# Tuning a minibinder against a winged helix-turn-helix protein

The surface this binder covers runs along a helix, across neighboring strands and onto a loop, mixing hydrophobic side chains with arginines and small polar residues. It belongs to a winged helix-turn-helix domain-containing protein from Microbacterium.

Target sequence: MPEHAPELVDDLVKTIGLSPSRAGIIRITYQHGHVTAGQLMEQLGIARSTLTHHIQPLVEAGVLIAETDPSRAGTASGYNRILWRVDHDVLQQLLRGVSLALTGE

The binder has 67 residues and three helices.

Starting design: PSYYDEEFVEYMRQNFGDEEYEKALRRYRKLVEKHENGDPEAEEELEAFFDAVMYYAAVRSRRRRRQ

Backbone model:
């Protein structure tokens, strides 16, 4: 008997998570288009270390993408600042995978 | 110090190789010291450093095929 539904759900939990913070990261970033790490920490009331723990699996899954912020490029610091955005196609594929795992469709 | 976050140091230790971690930690300590000494640019440099670390750790060390 195939047991792919429980394994798929476990993988999706690791990626999407059932954490309010991780879901909030996806939602806020999706709604705003692009966000900074500071905006996410402020709006969710979380520490930077908490943010990094949640972003890592989302980037591995391709749900979150880091891009250079053109409005803050070329600073004297030598570092480019980063904006985060959601890859809508990847998110939709992941959500369809959750639907399949839970309902068979 | 308020900008020296031990949990962030552990994040770097977990996601970088030894050489990269040592270099990142030296830079971090310098930036924190700069901020503690009142350098007005240090806060922006710290925020940019945090961005660079998160980008590096997420993209380089954790990227896997997604299926």
């Amino acid at each position: 008997m195939p047991e792919h539904a429980p394994e798929l759900v476990d993988d999706l939990v690791k990626t999407i998570g059932l954490s309010p913070s991780r879901a909030g990261i996806i939602r806020i970033t999706y709604q705003h288009g692009h966000v900074t790490a500071g905006q996410l920490m402020e709006q969710l009331g979380i520490a930077r270390s908490t943010l990094t723990h949640h972003i890592q699996p989302l980037v591995e899954a391709g749900v979150l993408i880091a891009e250079t912020d053109p409005s803050r490029a070329g600073t004297a610091s030598g570092y480019n600042r980063i904006l985060w955005r959601v890859d809508h196609d990847v998110l939709q594929q992941l959500l369809r995978g959750v639907s399949l795992a839970l309902t068979g469709e | 110090p308020s900008y020296y976050d031990e949990e962030f140091v552990e994040y770097m230790r977990q996601n970088f190789g030894d050489e990269e971690y040592e270099k990142a930690l030296r830079r971090y300590r310098k930036l924190v010291e700069k901020h503690e000494n009142g350098d007005p640019e240090a806060e922006e440099e710290l925020e940019a450093f945090f961005d660079a670390v998160m980008y590096y750790a997420a993209v380089r060390s954790r990227r896997r095929r997604r299926q």

Every structure and binding outcome here is a computational prediction, not a measurement. Each variant is made from the running best, initially the starting design, and compared with it.

## Y11V, N15E, R27K and A58I

What do mutations across all three helices do?

Prediction: The variant comes out about level and is not kept. I58 reaches beyond target V59 to I55, Q56 and W84, but V11 loses packing on target T52, and K27 loses the hydrogen bond to target Y79. Gains and losses may cancel.

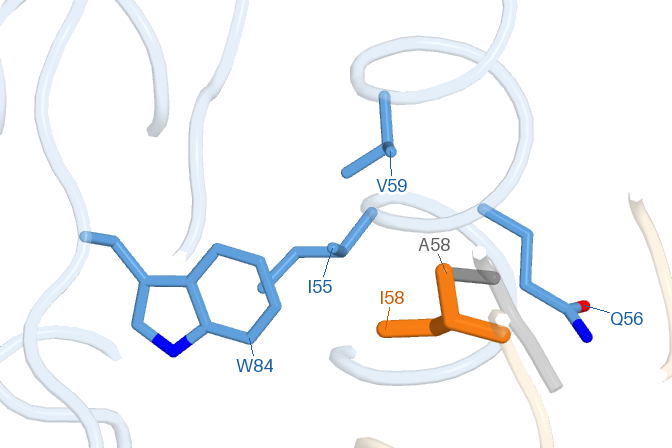
A58I, with the old side chain gray, the new one orange, and target I55, Q56, V59 and W84 blue. Throughout, dashed lines are the polar contacts of just the one model drawn; the text follows the consensus of the predictions, so the two can differ.

## M54A and R66Y

How do alanine in helix 3 and tyrosine in the tail fare?

Prediction: Predicted affinity is lower, and no reliable binding pose emerges. Binder M54 rests against target T52 and W84, while R66 has no stable contact, so lost methionine packing is the likelier cause.

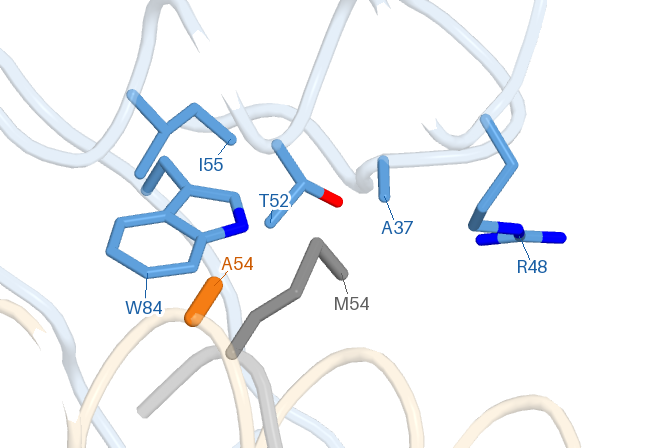
M54A with target A37, R48, T52, I55 and W84.

## Y11N, A48D, D51Y and R66T

What if helix 3 gains one aspartate and loses another, alongside two polar substitutions?

Prediction: The variant falls far behind in the prediction and cannot be placed with confidence. The original Y11 and A48 meet target T52 and Y79, respectively, and D51 forms a salt bridge with target R81. Disturbing any of these could be costly.

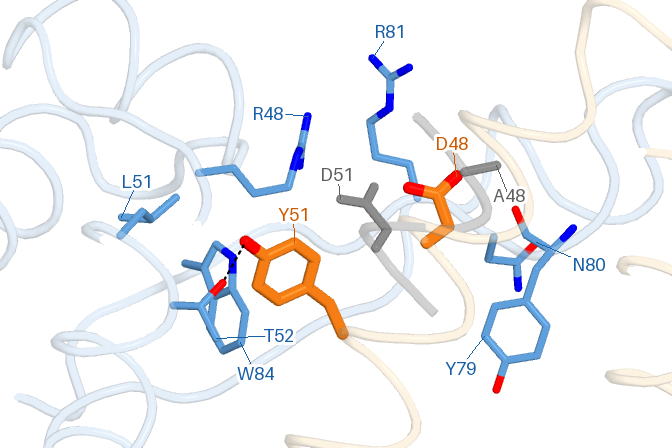
D51Y and A48D with target R48, Y79, R81 and W84.

## Y11S, F50Q, D51H and M54T

What comes of four polar replacements?

Prediction: This design is far inferior by the score, and its pose is uncertain. It replaces side chains that cover target R48, T52 and W84, plus the aspartate paired with target R81. No single mutation can be blamed.

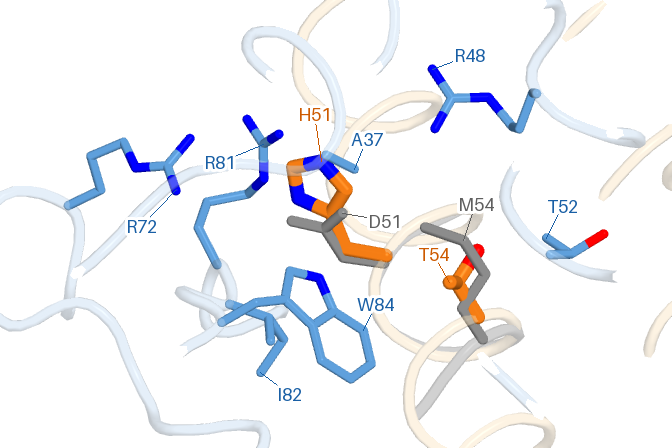
D51H and M54T, laid onto the earlier design's pose, with target R48, T52, R81 and W84.

## E7G and Q14R

How does helix 1 respond to glycine and arginine?

Prediction: Predicted affinity is much higher, making this the running best. G7 gives up a hydrogen bond to target S49, and position 14 has no stable contact before or after. Elsewhere, binder F8, M54 and A58 gain packing against target T52, A37 and W84, respectively. The binder may settle more closely, though the mutated residues' own contacts do not explain the gain.

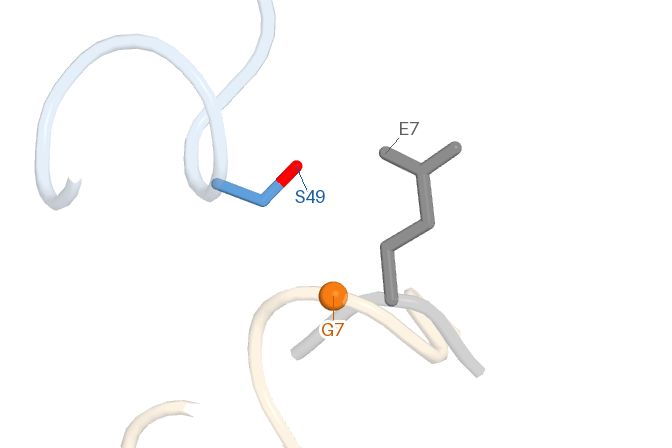
E7G with target S49.

## F50Q

What does glutamine at position 50 do alone?

Prediction: It comes out ahead in the prediction and is carried forward. Like phenylalanine, this helix 3 glutamine lies against target R48, while binder D51 switches its salt bridge from target R81 to R48. A polar neighbor may suit that arginine better. The same mutation appears in an earlier losing combination, showing how a group can hide a useful change.

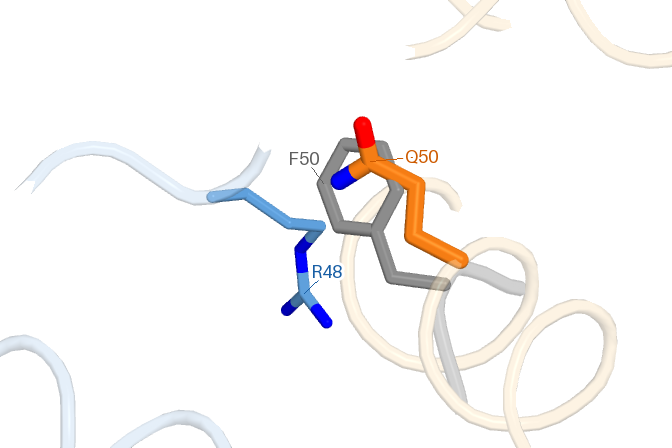
F50Q with target R48.

## E6P, H35T, Q50E and V59Q

What if position 50 turns acidic, with three other mutations?

Prediction: The variant is superior by the score and becomes the running best. E50 keeps the packing against target R48 and adds a salt bridge. Binder P6 and T35 make no lasting contact, and Q59 only grazes target A66. Charge pairing is a plausible explanation, but it is not isolated, and binder E44 also gains a salt bridge to target R81.

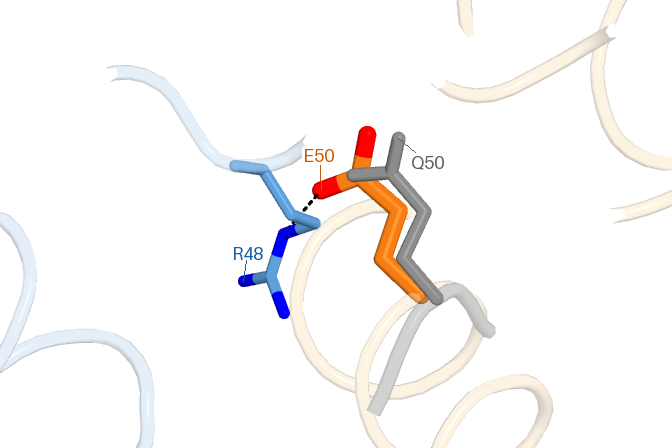
Q50E with target R48.

## E44S and E50R

What happens when two helix 3 glutamates become serine and arginine?

Prediction: Predicted affinity is lower. S44 loses the salt bridge to target R81, and R50 puts a positive charge beside target R48. Both lost attraction and new repulsion may contribute.

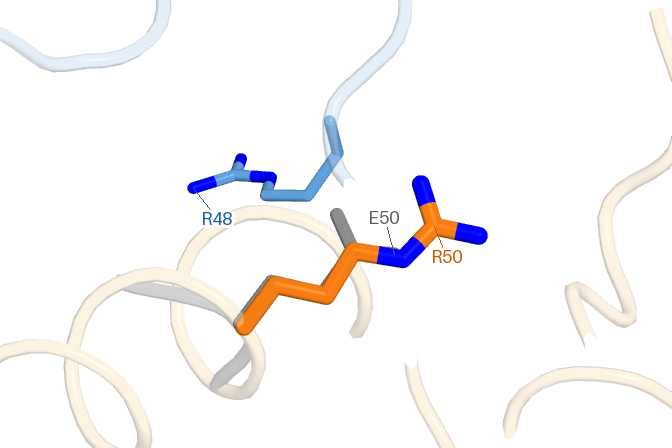
E50R with target R48.

## F8L

How does leucine compare with phenylalanine in helix 1?

Prediction: It finishes far behind in the prediction. Binder F8 lies against target R48 and T52, whereas L8 merely brushes target S49. Hydrophobicity alone seems insufficient without the ring's reach and shape.

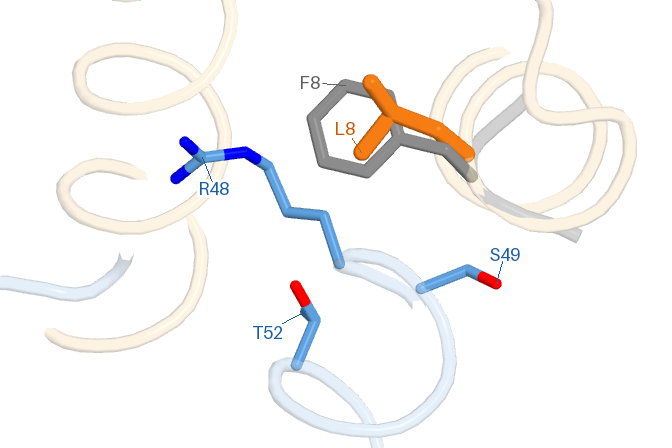
F8L with target R48, S49 and T52.

## E45N

What does a shorter, neutral side chain do here in helix 3?

Prediction: The variant is inferior by the score. Binder E45 hydrogen-bonds to target T75 and S77 and to the backbone of A76 and S77. N45 only skims that loop, probably lacking the length and charge to hold the network together.

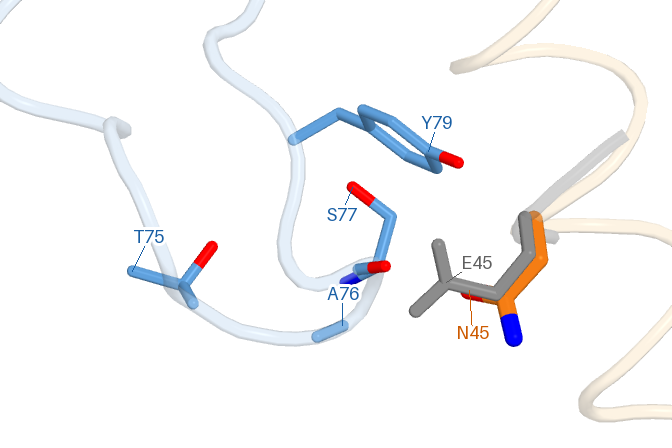
E45N with target T75, A76, S77 and Y79.

## Y11A, E44Q, Y55L and R63K

What follows from replacing two tyrosines, alongside two milder swaps?

Prediction: Predicted affinity is much lower. A11 loses target T52, and Q44 loses the salt bridge to target R81. L55 keeps target A66 but gives up E67, T68 and I82. Position 63 makes no stable contact, so the other three are the likelier causes.

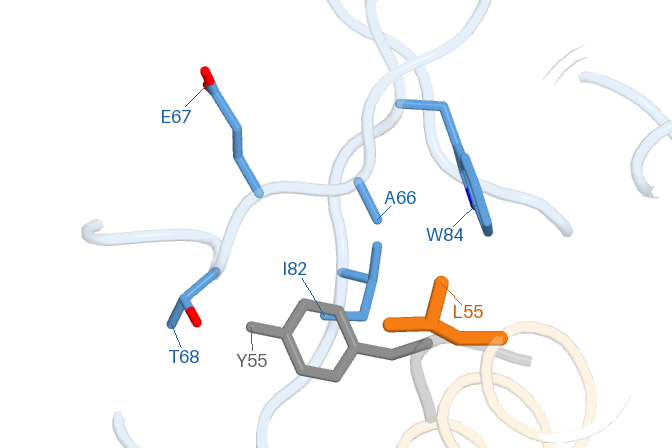
Y55L with target A66, E67, T68 and I82.

## Y11Q and E45A

How do glutamine in helix 1 and alanine in helix 3 combine?

Prediction: The pair is far inferior by the score. Q11 still meets target T52 and adds a hydrogen bond to the backbone of target S49. A45 touches target S77, but its methyl group cannot hydrogen-bond to the loop. That fits the E45N result, though Y11Q may share the cost.

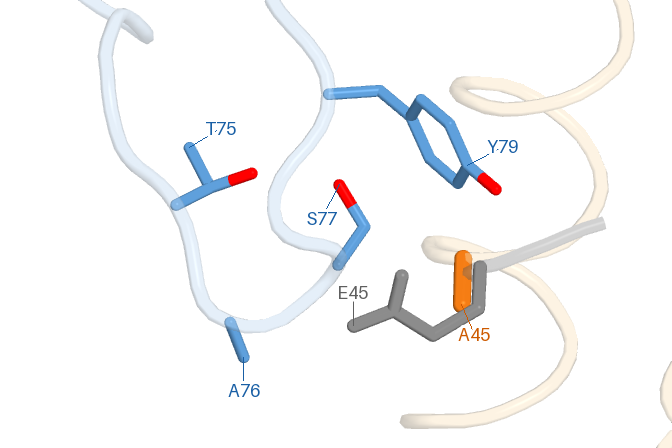
E45A with target T75, A76, S77 and Y79.

## A48T, F49L, Y55A and A58W

What if bulk is redistributed along helix 3?

Prediction: The prediction puts this variant far behind. T48 and L49 stay against target Y79, and T48 adds a hydrogen bond to target R81. However, A55 retains only target I82, and W58 loses target W84. Reduced packing on the strands may outweigh the new bond.

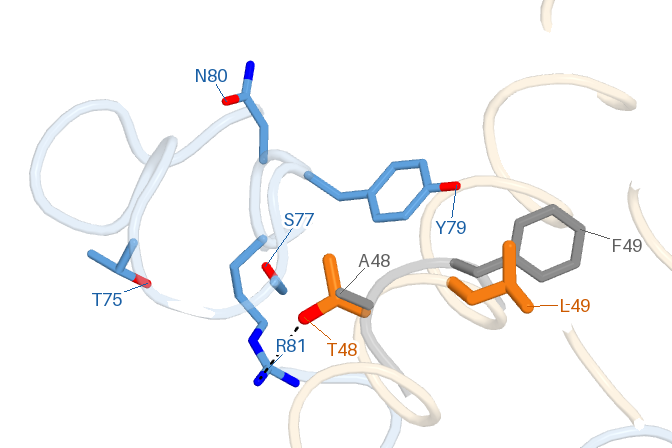
A48T and F49L with target S77, Y79 and R81.

## E47W and R62I

How does trading two charges for hydrophobic side chains turn out?

Prediction: Predicted affinity is far lower. Binder E47 only grazes target R48, whereas W47 reaches target G38 and M41. Position 62 stays peripheral. Polar links to target T75, S77 and R81 disappear elsewhere, suggesting that the new packing comes at the loop's expense.

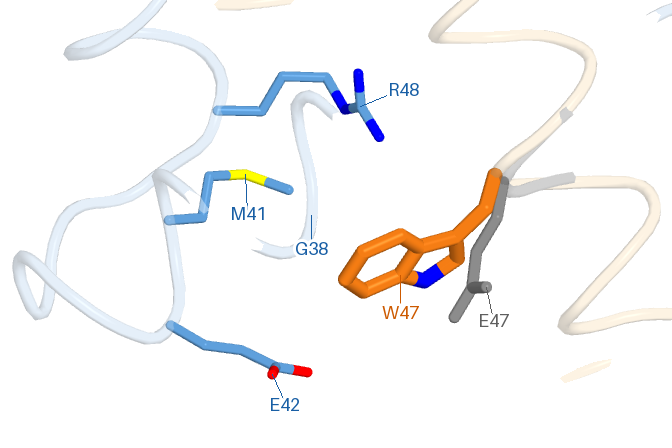
E47W with target G38, M41, E42 and R48.

## F8W and Y55F

What do two swaps between aromatic residues do?

Prediction: By the score, the result is far inferior. W8 still meets target R48 and T52, and F55 keeps the tyrosine's packing partners, so the contacts do not explain the drop. The larger ring or the missing hydroxyl could matter.

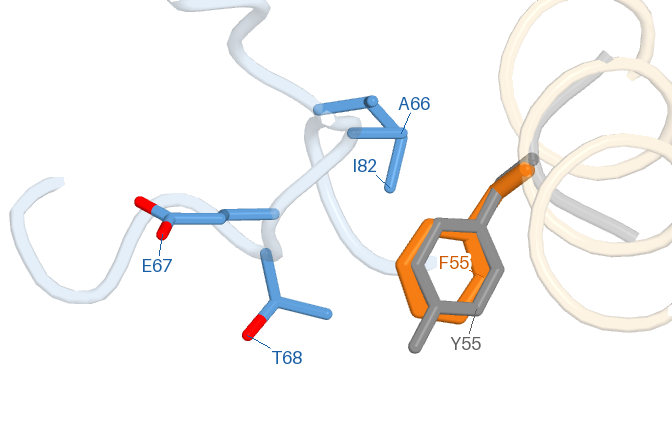
Y55F with target A66, E67, T68 and I82.

## E41N

What does removing a charge early in helix 3 do?

Prediction: Predicted affinity is about unchanged, and the running best stays. Binder E41 only brushes target A76, and N41 has no stable contact, consistent with a peripheral position. Polar links to target T75, S77 and R81 vanish here too, so their loss alone need not explain a drop.

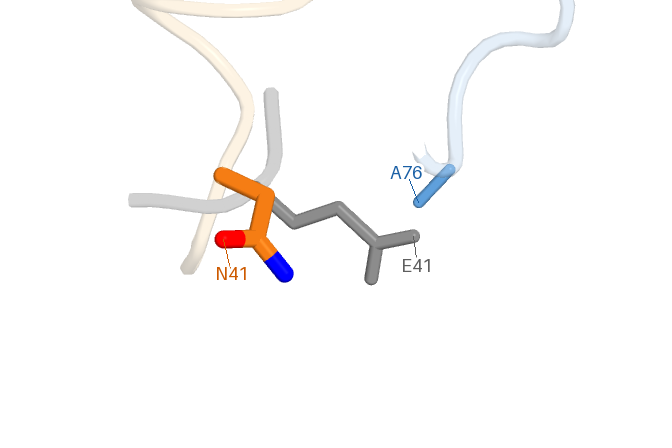
E41N with target A76.

## E50F and R62A

What if phenylalanine returns to position 50, with alanine in the tail?

Prediction: The variant comes out behind in the prediction. F50 lies against target R48 without a salt bridge, and binder D51 switches from target R48 back to R81. Position 62 hardly touches the target either way, so lost charge pairing with target R48 is the likelier cause.

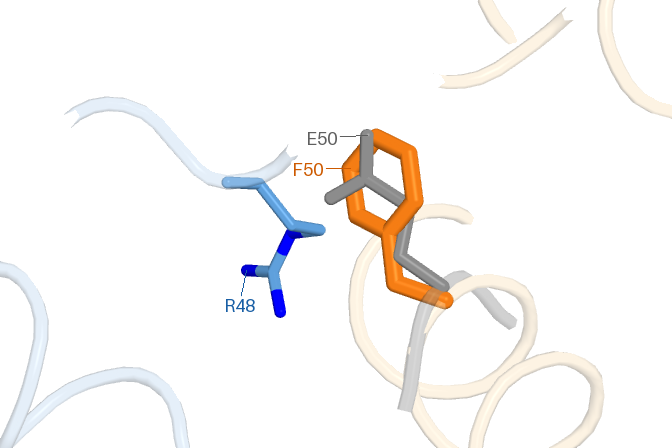
E50F with target R48.

## The overall best design

The best design carries E6P, E7G, Q14R, H35T, F50E and V59Q. Its predicted affinity is much higher than the starting design's, and its interface is modelled with confidence.

Final sequence: PSYYDPGFVEYMRRNFGDEEYEKALRRYRKLVEKTENGDPEAEEELEAFEDAVMYYAAQRSRRRRRQ

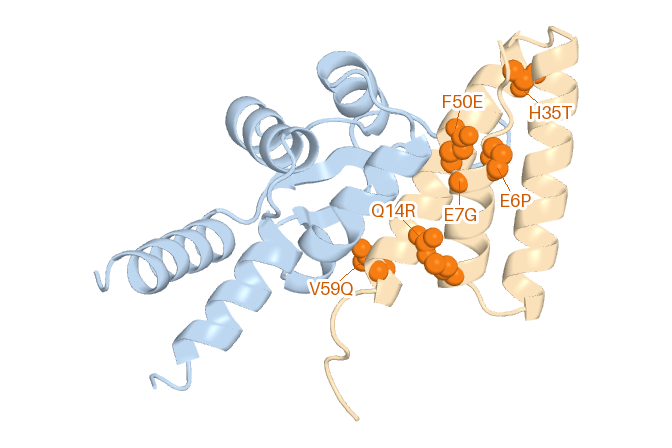
The final complex, with the target pale blue, the binder pale orange and side chains that differ from the start as orange spheres.

## What this target wants from a binder

The predictions favor acidic side chains along helix 3: binder E50 and D51 beside target R48, E44 beside target R81, and E45 hydrogen-bonding to the target loop from T75 to S77.

They also favor closely fitted packing, with binder F8 against target R48 and T52, Y11 on target T52, M54 and A58 against target W84, Y55 across the strands, and A48 and F49 on target Y79. Single mutations support F8, E45 and a polar residue at position 50, while the other preferences are inferred from contacts and combined mutations.

The changes to avoid, by these predictions, are leucine at binder position 8, a short neutral residue at 45, and probably arginine or phenylalanine at 50 or smaller side chains at 54 and 55.